Biochemist: How does an antibody grip a surface where acids and amides, which are well served by water, alternate with greasy side chains?

Structural biologist: It has to replace the hydrogen bonds it takes from water while covering the hydrocarbon. That is the problem at this site on Helicobacter cell division protein ZapA, where a polar loop runs between helical stretches near a short strand. Every structure and outcome we discuss is computed, not measured.

Biochemist: The target sequence is: MDNILRVCIVGRHYDIPTQEISQETLISLNHLIDENQNINPKDLLQAFLEASEISNTLKTTIQKANQILESNKNP

The starting antibody Fv is: VH: EVQLVESGGGLVQPGRSLKLSCLASGSTSSISTSKWIRQAPGKGLEWVASIKSSNGNTYYADTVKGRFTISRDNARNTLYLQMTSLRSEDTALYYCAAFRVGVSGKQETFWGPGTVVTVSS VL: EIVLTQSPTTMAASPGEKVTLNCLASSSVYSITWYQQKSGASPKLWIYGTSNLASGVPNRFSGSGSGTSYSLAISSMEAEDVATYYCLHLSSNNVYTFGAGTKLELK

Co-folded model of the target and the binder:
């Protein structure tokens, strides 16, 4: 059954349902899995911080674009 | 499918330097770890160095730390091993290897045929 | 640093015999990987995560173990199984350690 990705983090197993995860996210997750079927916690934290910074940048960009659109709507 | 081909091996004197190359072709974008592994004549496998695609971090066996440098040129799909201060115990067949988790979740590895390095007076 | 001790160093088996190759770790590990290397060829991933067969590996092969004691078993020896088998561990510090190998021969 290919709907579950099982990973190990510090000796504990986690089952990740994959049906609601994009292909890009699965590829990124697979890059973190090593030959022991483990994800290193430091690598995972680094990946989270990077993804969070990108997300925050995108939110700021969208807010700026909406501001411009509202300005043009009420000149 | 990934194909790996090593080059740059040869006969060198102790104390000299040599740079190995490993050209990758095929579906290389999903490779998560690239490695150099060596095998001395009639002996077992020994890991030398590895580099992770996700963050560029490099790792070395204690026997080569400070003398060998692993690096990767993504534009050329080429993995390198710069070897300095070579010793007779570095004599081996040097393999390039690549690791990924495939789409099915199964581990996949790819190995080149190796390039021979001989360090002798 | 983890040391992997493989035993026996060399083993011979007749066709149809059960074969067990051992890998002992110097301290507890979470999993072991096995490679097969035939004479004159590059190694091939054989078993990963202790018990998962790599693609193309016959079902007569199995892997098992926990803690410090791991094994690769062949339920019925065949001529094509002649090879050297290496166990491998990847540490949390990203250090790869191979055992010295077990050479499996046909009796």
């Amino acid at each position: 059954m290919d709907n579950i990705l099982r990973v190990c983090i510090v000796g504990r197993h986690y089952d990740i349902p994959t049906q609601e995860i994009s292909q890009e996210t699965l590829i990124s997750l697979n890059h973190l899995i090593d030959e022991n079927q483990n994800i290193n916690p430091k690598d995972l934290l680094q990946a989270f911080l990077e993804a969070s910074e990108i997300s925050n940048t995108l939110k700021t960009t969208i807010q700026k674009a909406n501001q411009i659109l509202e300005s043009n709507k009420n000149p | 499918e990934v194909q790996l081909v090593e080059s740059g091996g040869g006969l060198v004197q102790p104390g000299r330097s040599l740079k190995l190359s490993c050209l990758a072709s095929g579906s290389t974008s999903s490779i998560s770890t690239s490695k150099w592994i060596r095998q001395a004549p009639g002996k077992g496998l020994e890991w030398v160095a590895s580099i992770k695609s996700s963050n560029g971090n490099t790792y070395y066996a204690d026997t080569v730390k400070g003398r060998f440098t692993i690096s990767r040129d993504n534009a050329r799909n080429t993995l390198y091993l710069q070897m300095t201060s070579l010793r007779s115990e570095d004599t081996a067949l040097y393999y390039c290897a690549a690791f990924r988790v495939g789409v099915s979740g199964k581990q996949e590895t790819f190995w080149g045929p190796g390039t021979v390095v001989t360090v002798s007076s | 640093e983890i040391v992997l001790t493989q035993s026996p160093t060399t083993m011979a088996a007749s066709p149809g015999e059960k074969v067990t190759l051992n890998c002992l770790a110097s301290s507890s590990v979470y999993s072991i990987t096995w490679y097969q290397q035939k004479s004159g060829a590059s190694p091939k991933l054989w078993i990963y995560g202790t018990s998962n067969l790599a693609s193309g590996v016959p079902n007569r092969f199995s892997g098992s173990g926990s803690g410090t004691s791991y094994s690769l078993a062949i339920s019925s020896m065949e001529a094509e199984d002649v090879a050297t088998y290496y166990c491998l561990h990847l540490s949390s510090n990203n250090v790869y350690t191979f055992g010295a190998g077990t050479k499996l021969e046909l009796k």

Structural biologist: Numbering runs sequentially along each chain. Binder residues carry VH or VL, and the rest belong to the target. Initially, VH Lys35 and VH Lys52 form salt bridges with Glu35 and Asp43, while VH Phe99 and VL Leu90 lie against the loop around Asp34.

Biochemist: The first step combines VH S29E and VL L90F. What happens?

Structural biologist: Predicted affinity increases, and the pair enters the working design. In CDR-H1, VH Ser29 only grazes His31, whereas the glutamate packs against Ile27 and hydrogen bonds to His31 through its backbone. In CDR-L3, the phenylalanine keeps leucine's backbone bond to Asn36 and extends its packing from Asp34 to Glu35 and Asn36. VH Ser32 also gains bonds to the target backbone, though VH Val101 loses some packing. Neither edit can take sole credit.

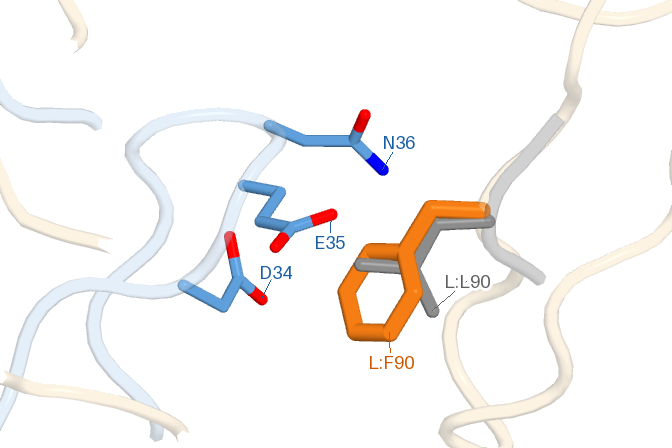
VL L90F beside Asp34, Glu35 and Asn36, with the old binder laid onto the new pose, the old side chain gray, the new one orange and target residues blue. Throughout, dashed lines are the polar contacts of just the one model drawn; a bond that most other predictions lack is treated as absent in the text.

Biochemist: What about VH S32L?

Structural biologist: It is predicted to impair binding severely, so the serine stays. This CDR-H1 residue packs against His31 and hydrogen bonds to the backbone of Asn30 and Ile33. With leucine, no reliable pose emerges, probably because a bulky side chain without a hydroxyl cannot fill that close polar role.

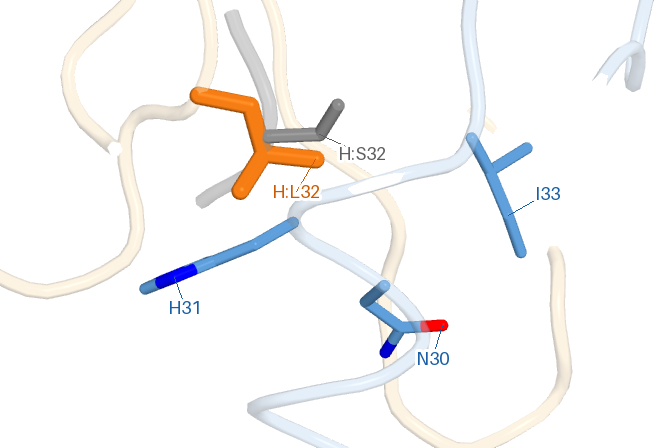
VH S32L with Asn30, His31 and Ile33.

Biochemist: And VH F99W, in CDR-H3?

Structural biologist: The variant is predicted to bind more tightly and becomes the working design. Phenylalanine covers Asp34 and Glu35, and tryptophan reaches Ile33 as well. Burying that hydrophobic neighbor under the larger ring plausibly outweighs the packing lost elsewhere, at Ile27, His31 and Gln37.

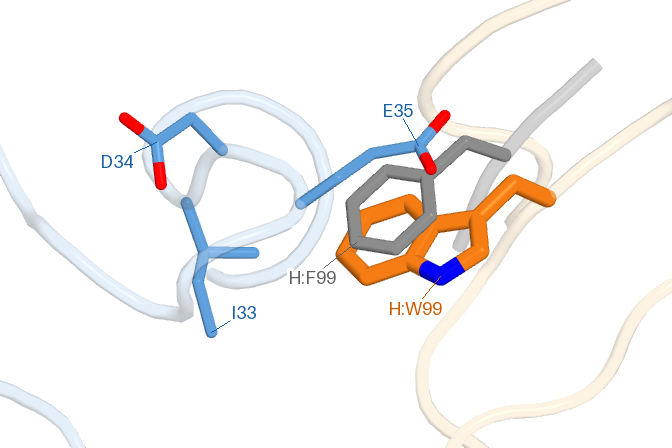
VH F99W with Ile33, Asp34 and Glu35.

Biochemist: How does VH K52R fare?

Structural biologist: Predicted affinity is essentially unchanged, and lysine remains. At this stage the CDR-H2 lysine merely brushes Ile33 and Asp34. Arginine packs against Asp34 and bonds to the backbone of His31 and Ile33. Those bonds may only repay the cost of stripping water from a charged group.

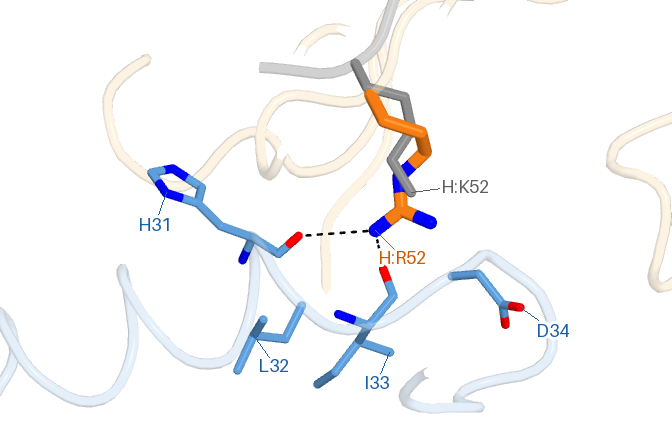
VH K52R with His31, Leu32, Ile33 and Asp34.

Biochemist: Suppose VH G105F comes with VL Y48M.

Structural biologist: That is expected to hurt badly, and both are dropped. VH Gly105 in CDR-H3 sits lightly against Ile4 and Leu5, and the framework residue VL Tyr48 skims Gln37. The variant has no dependable pose. The new ring might crowd the strand, or losing the tyrosine might unsettle CDR-H3, but the pair cannot be separated.

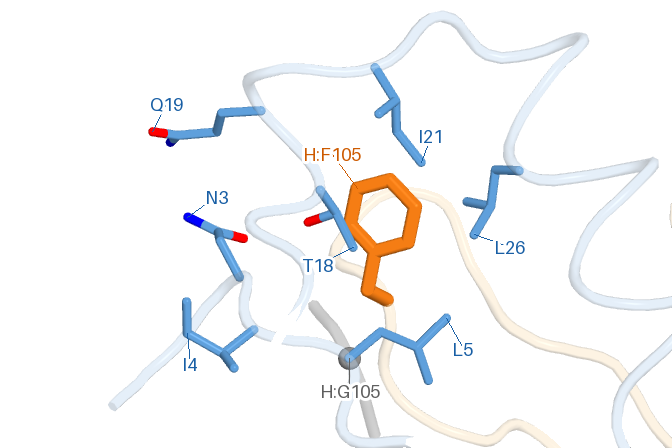
VH G105F, laid onto the earlier design's pose, with Asn3, Ile4, Leu5, Thr18, Gln19, Ile21 and Leu26.

Biochemist: What does VH R100N do?

Structural biologist: It underperforms in silico by a wide margin, so arginine is kept. The CDR-H3 arginine hardly touches Asn30, and asparagine makes no lasting contact, which explains little. However, VH Ser32 and VH Ser54 lose bonds to the backbone of Ile33 and His31, respectively, so the arginine may support the binding loops indirectly.

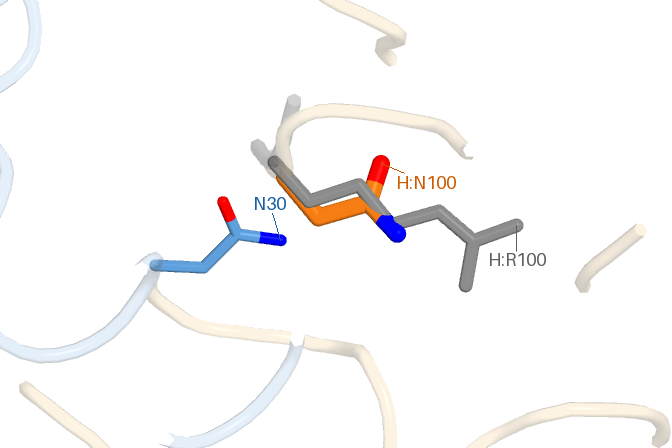
VH R100N with Asn30.

Biochemist: And VH S54F, in CDR-H2?

Structural biologist: This edit is expected to help, and it joins the working design. Serine contacts only His31, bonding to its backbone. Phenylalanine gives up that bond but spreads over His31, Leu32, Asp43, Gln46 and Ala47. A broad ring seems to suit this helical patch, where even polar residues offer carbon surface. VH Glu29 and VH Ser30 also settle against Ile27.

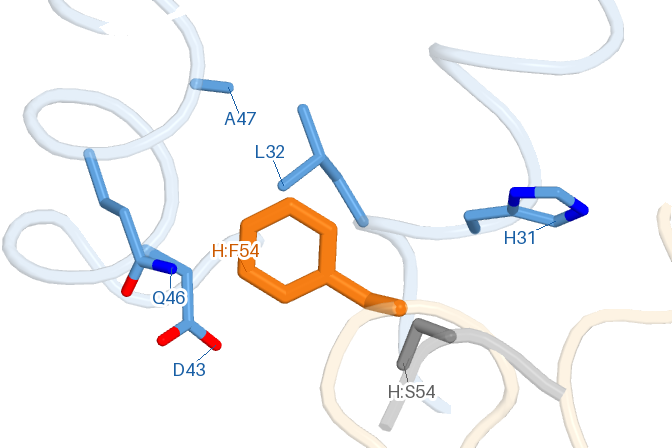
VH S54F with His31, Leu32, Asp43, Gln46 and Ala47.

Biochemist: What comes of VH W99F together with VH S104G?

Structural biologist: Predicted affinity decreases sharply, and neither is retained. The smaller ring loses Ile33. In CDR-H3, glycine loses the backbone-to-backbone bond between VH Ser104 and Asn3, and only skirts Met1, Asp2 and Ile4. The bond from VH Val103 to Thr18 also disappears. The result fits the earlier preference for tryptophan, although both edits may contribute.

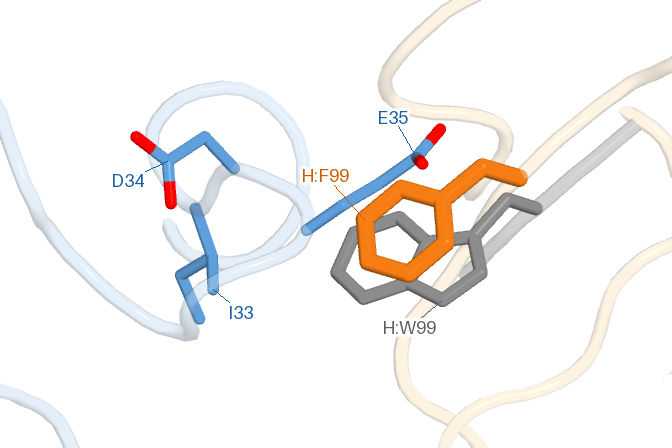
VH W99F with Ile33, Asp34 and Glu35.

Biochemist: Where does VL F90V lead?

Structural biologist: The variant is predicted to bind more weakly, so phenylalanine stays. Valine preserves the backbone bond to Asn36 but loses the packing across Asp34, Glu35 and Asn36. Since this edit comes alone, it suggests that the ring's coverage matters in its own right.

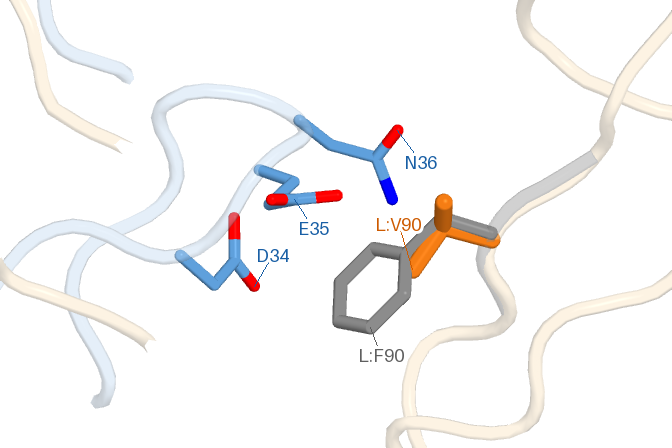
VL F90V with Asp34, Glu35 and Asn36.

Biochemist: How about VH F54I?

Structural biologist: It underperforms in silico and is set aside. Isoleucine still meets His31 and Leu32 but no longer reaches Asp43, Gln46 or Ala47. Being hydrophobic is apparently not enough, and the side chain must also span the patch.

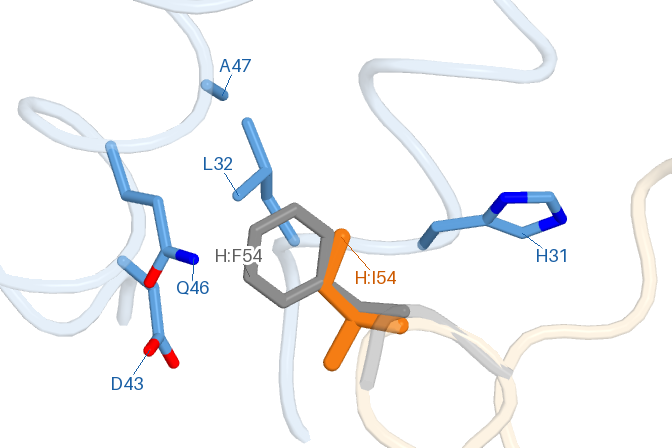
VH F54I with His31, Leu32, Asp43, Gln46 and Ala47.

Biochemist: What is the prediction for VH V101H?

Structural biologist: It is expected to hurt considerably, leaving valine in place. This CDR-H3 valine packs against Leu5 and bonds to Asn30 through its backbone. Histidine keeps Leu5, adds Ile33 and bonds to Gln37, but loses the Asn30 bond. The bonds from VH Lys52 to Ile33 and VH Val103 to Thr18 go too, so the larger, more polar residue may displace its neighbors.

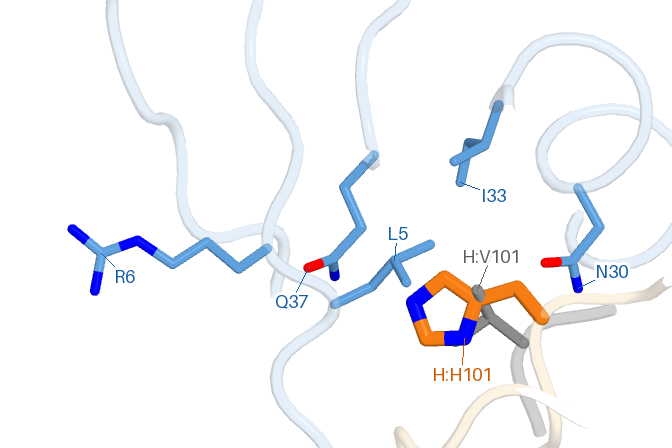
VH V101H with Leu5, Arg6, Asn30, Ile33 and Gln37.

Biochemist: And VL S31Q, in CDR-L1?

Structural biologist: Predicted binding holds about level, and the edit is not adopted. Serine now has only a glancing contact with Asn36, while glutamine packs against it and forms a hydrogen bond. Pairing amides that water already satisfies may bring little net gain.

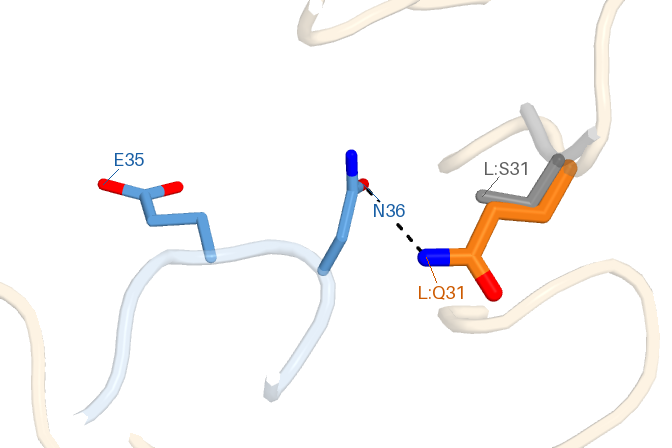
VL S31Q with Glu35 and Asn36.

Biochemist: What if VH S104G is paired with VH G105N?

Structural biologist: They perform much like the working design in silico, so it stands. The glycine again loses the Asn3 bond. The asparagine replaces a faint contact with packing on Leu5 and Arg6, plus bonds to Gln37 and the Arg6 backbone. Gains and losses may cancel, and VH position 105 can evidently hold more than glycine in this setting.

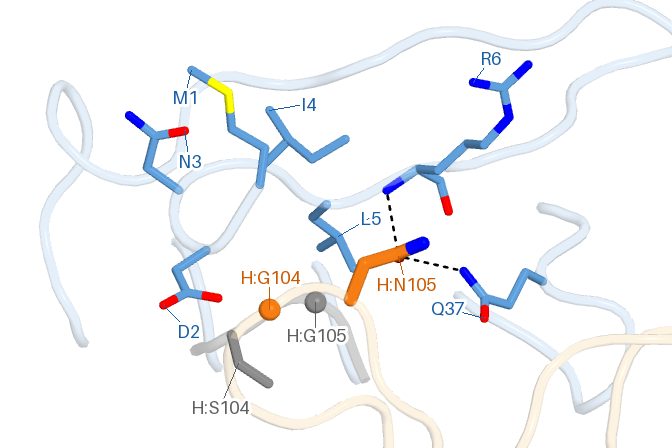
VH G105N and VH S104G with Met1, Asp2, Asn3, Ile4, Leu5, Arg6 and Gln37.

Biochemist: How do VH S53H and VH W99K behave together?

Structural biologist: They are predicted to impair binding greatly and are discarded. In CDR-H2, VH Ser53 rests against His31, whereas histidine finds no stable partner. The lysine bonds to the Ile33 backbone and touches Glu35, but lacks tryptophan's packing on Ile33 and Asp34, and forms no salt bridge with the acids. VH Ser32 and VH Lys52 also lose their bonds to the target backbone. Either edit could be responsible.

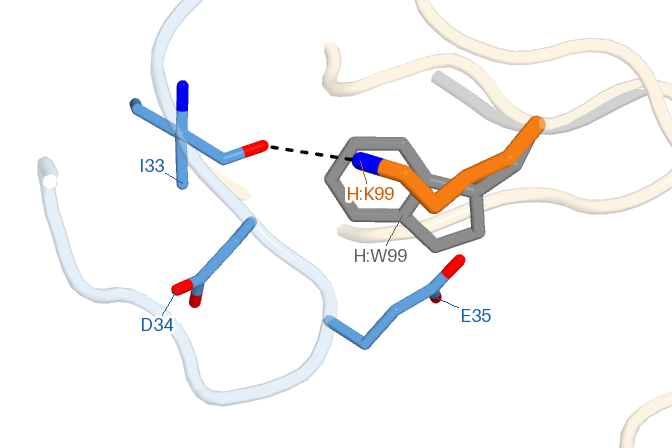
VH W99K with Ile33, Asp34 and Glu35, the old binder laid onto the new pose.

Biochemist: What about VH S104K with VL F90H?

Structural biologist: This variant is predicted to bind far more weakly, so neither edit is carried forward. The lysine loses the Asn3 bond and only grazes Met1 through Ile4, while VH Lys52 loses its bond to Ile33. The histidine keeps phenylalanine's contacts with the loop. Burying a more polar ring could be costly, but the contacts do not settle the cause.

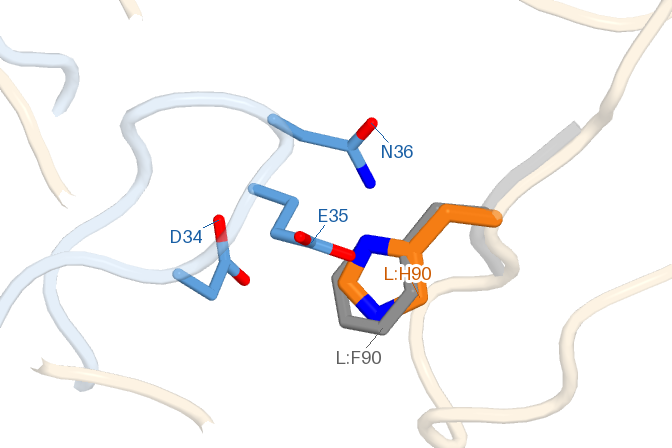
VL F90H with Asp34, Glu35 and Asn36.

Biochemist: And VH S32K?

Structural biologist: Predicted affinity decreases steeply, and serine is retained. Its bonds to the backbone of Asn30 and Ile33 give way to a complex with no trustworthy pose. Lysine can donate hydrogen bonds yet fares like leucine, which suggests that space is limiting here.

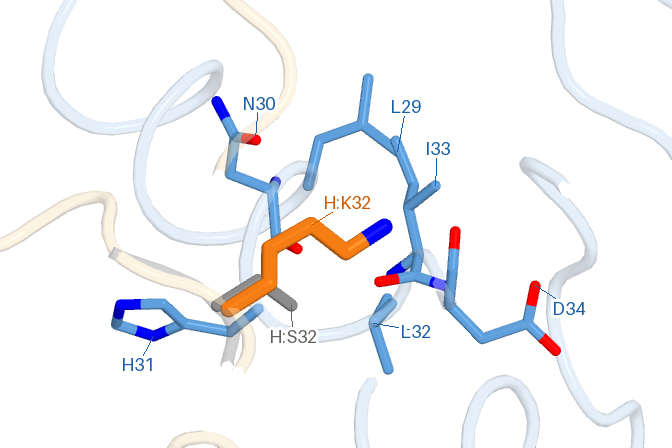
VH S32K, laid onto the earlier design's pose, with Leu29, Asn30, His31, Leu32, Ile33 and Asp34.

Biochemist: Which design comes out best overall?

Structural biologist: The one carrying VH S29E, VH S54F, VH F99W and VL L90F. It is predicted to bind much more tightly than the start, with moderate confidence in the modelled interface.

Its sequence is: VH: EVQLVESGGGLVQPGRSLKLSCLASGSTESISTSKWIRQAPGKGLEWVASIKSFNGNTYYADTVKGRFTISRDNARNTLYLQMTSLRSEDTALYYCAAWRVGVSGKQETFWGPGTVVTVSS VL: EIVLTQSPTTMAASPGEKVTLNCLASSSVYSITWYQQKSGASPKLWIYGTSNLASGVPNRFSGSGSGTSYSLAISSMEAEDVATYYCLHFSSNNVYTFGAGTKLELK

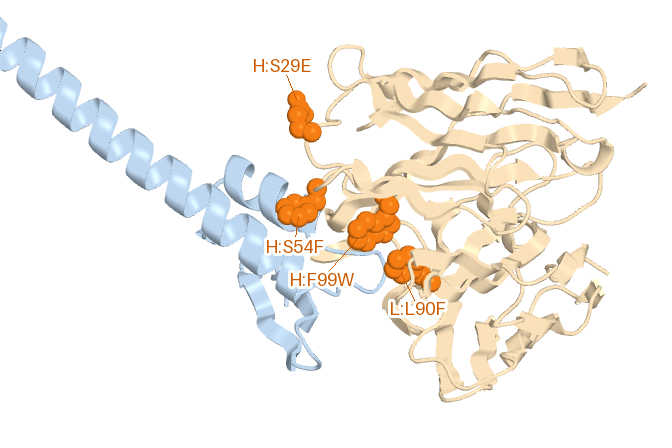
The whole final complex, with the target pale blue, the binder pale orange and side chains that differ from the start as orange spheres.

Biochemist: So what does this target want from a binder?

Structural biologist: The predictions favor broad aromatic side chains: VH Trp99 and VL Phe90 over the loop from Ile33 to Asn36, and VH Phe54 across the helical patch. They also favor a small hydrogen-bonding serine at VH 32, a compact valine at VH 101, and arginine at VH 100 despite its scant contact. Around these, VH Lys35 pairs with Glu35, VL Tyr96 and VH Gln107 hydrogen bond to the loop, and VH Glu29 lies against Ile27, although those contributions are not isolated.

The predictions argue against enlarging VH Ser32, replacing the phenylalanines with smaller aliphatic residues, or adding contacts at the expense of existing backbone bonds. Extra polar contacts at VH 52 or VL 31 bring no predicted gain. This site appears to want its surface covered by rings, with the close hydrogen bonds to its backbone left intact.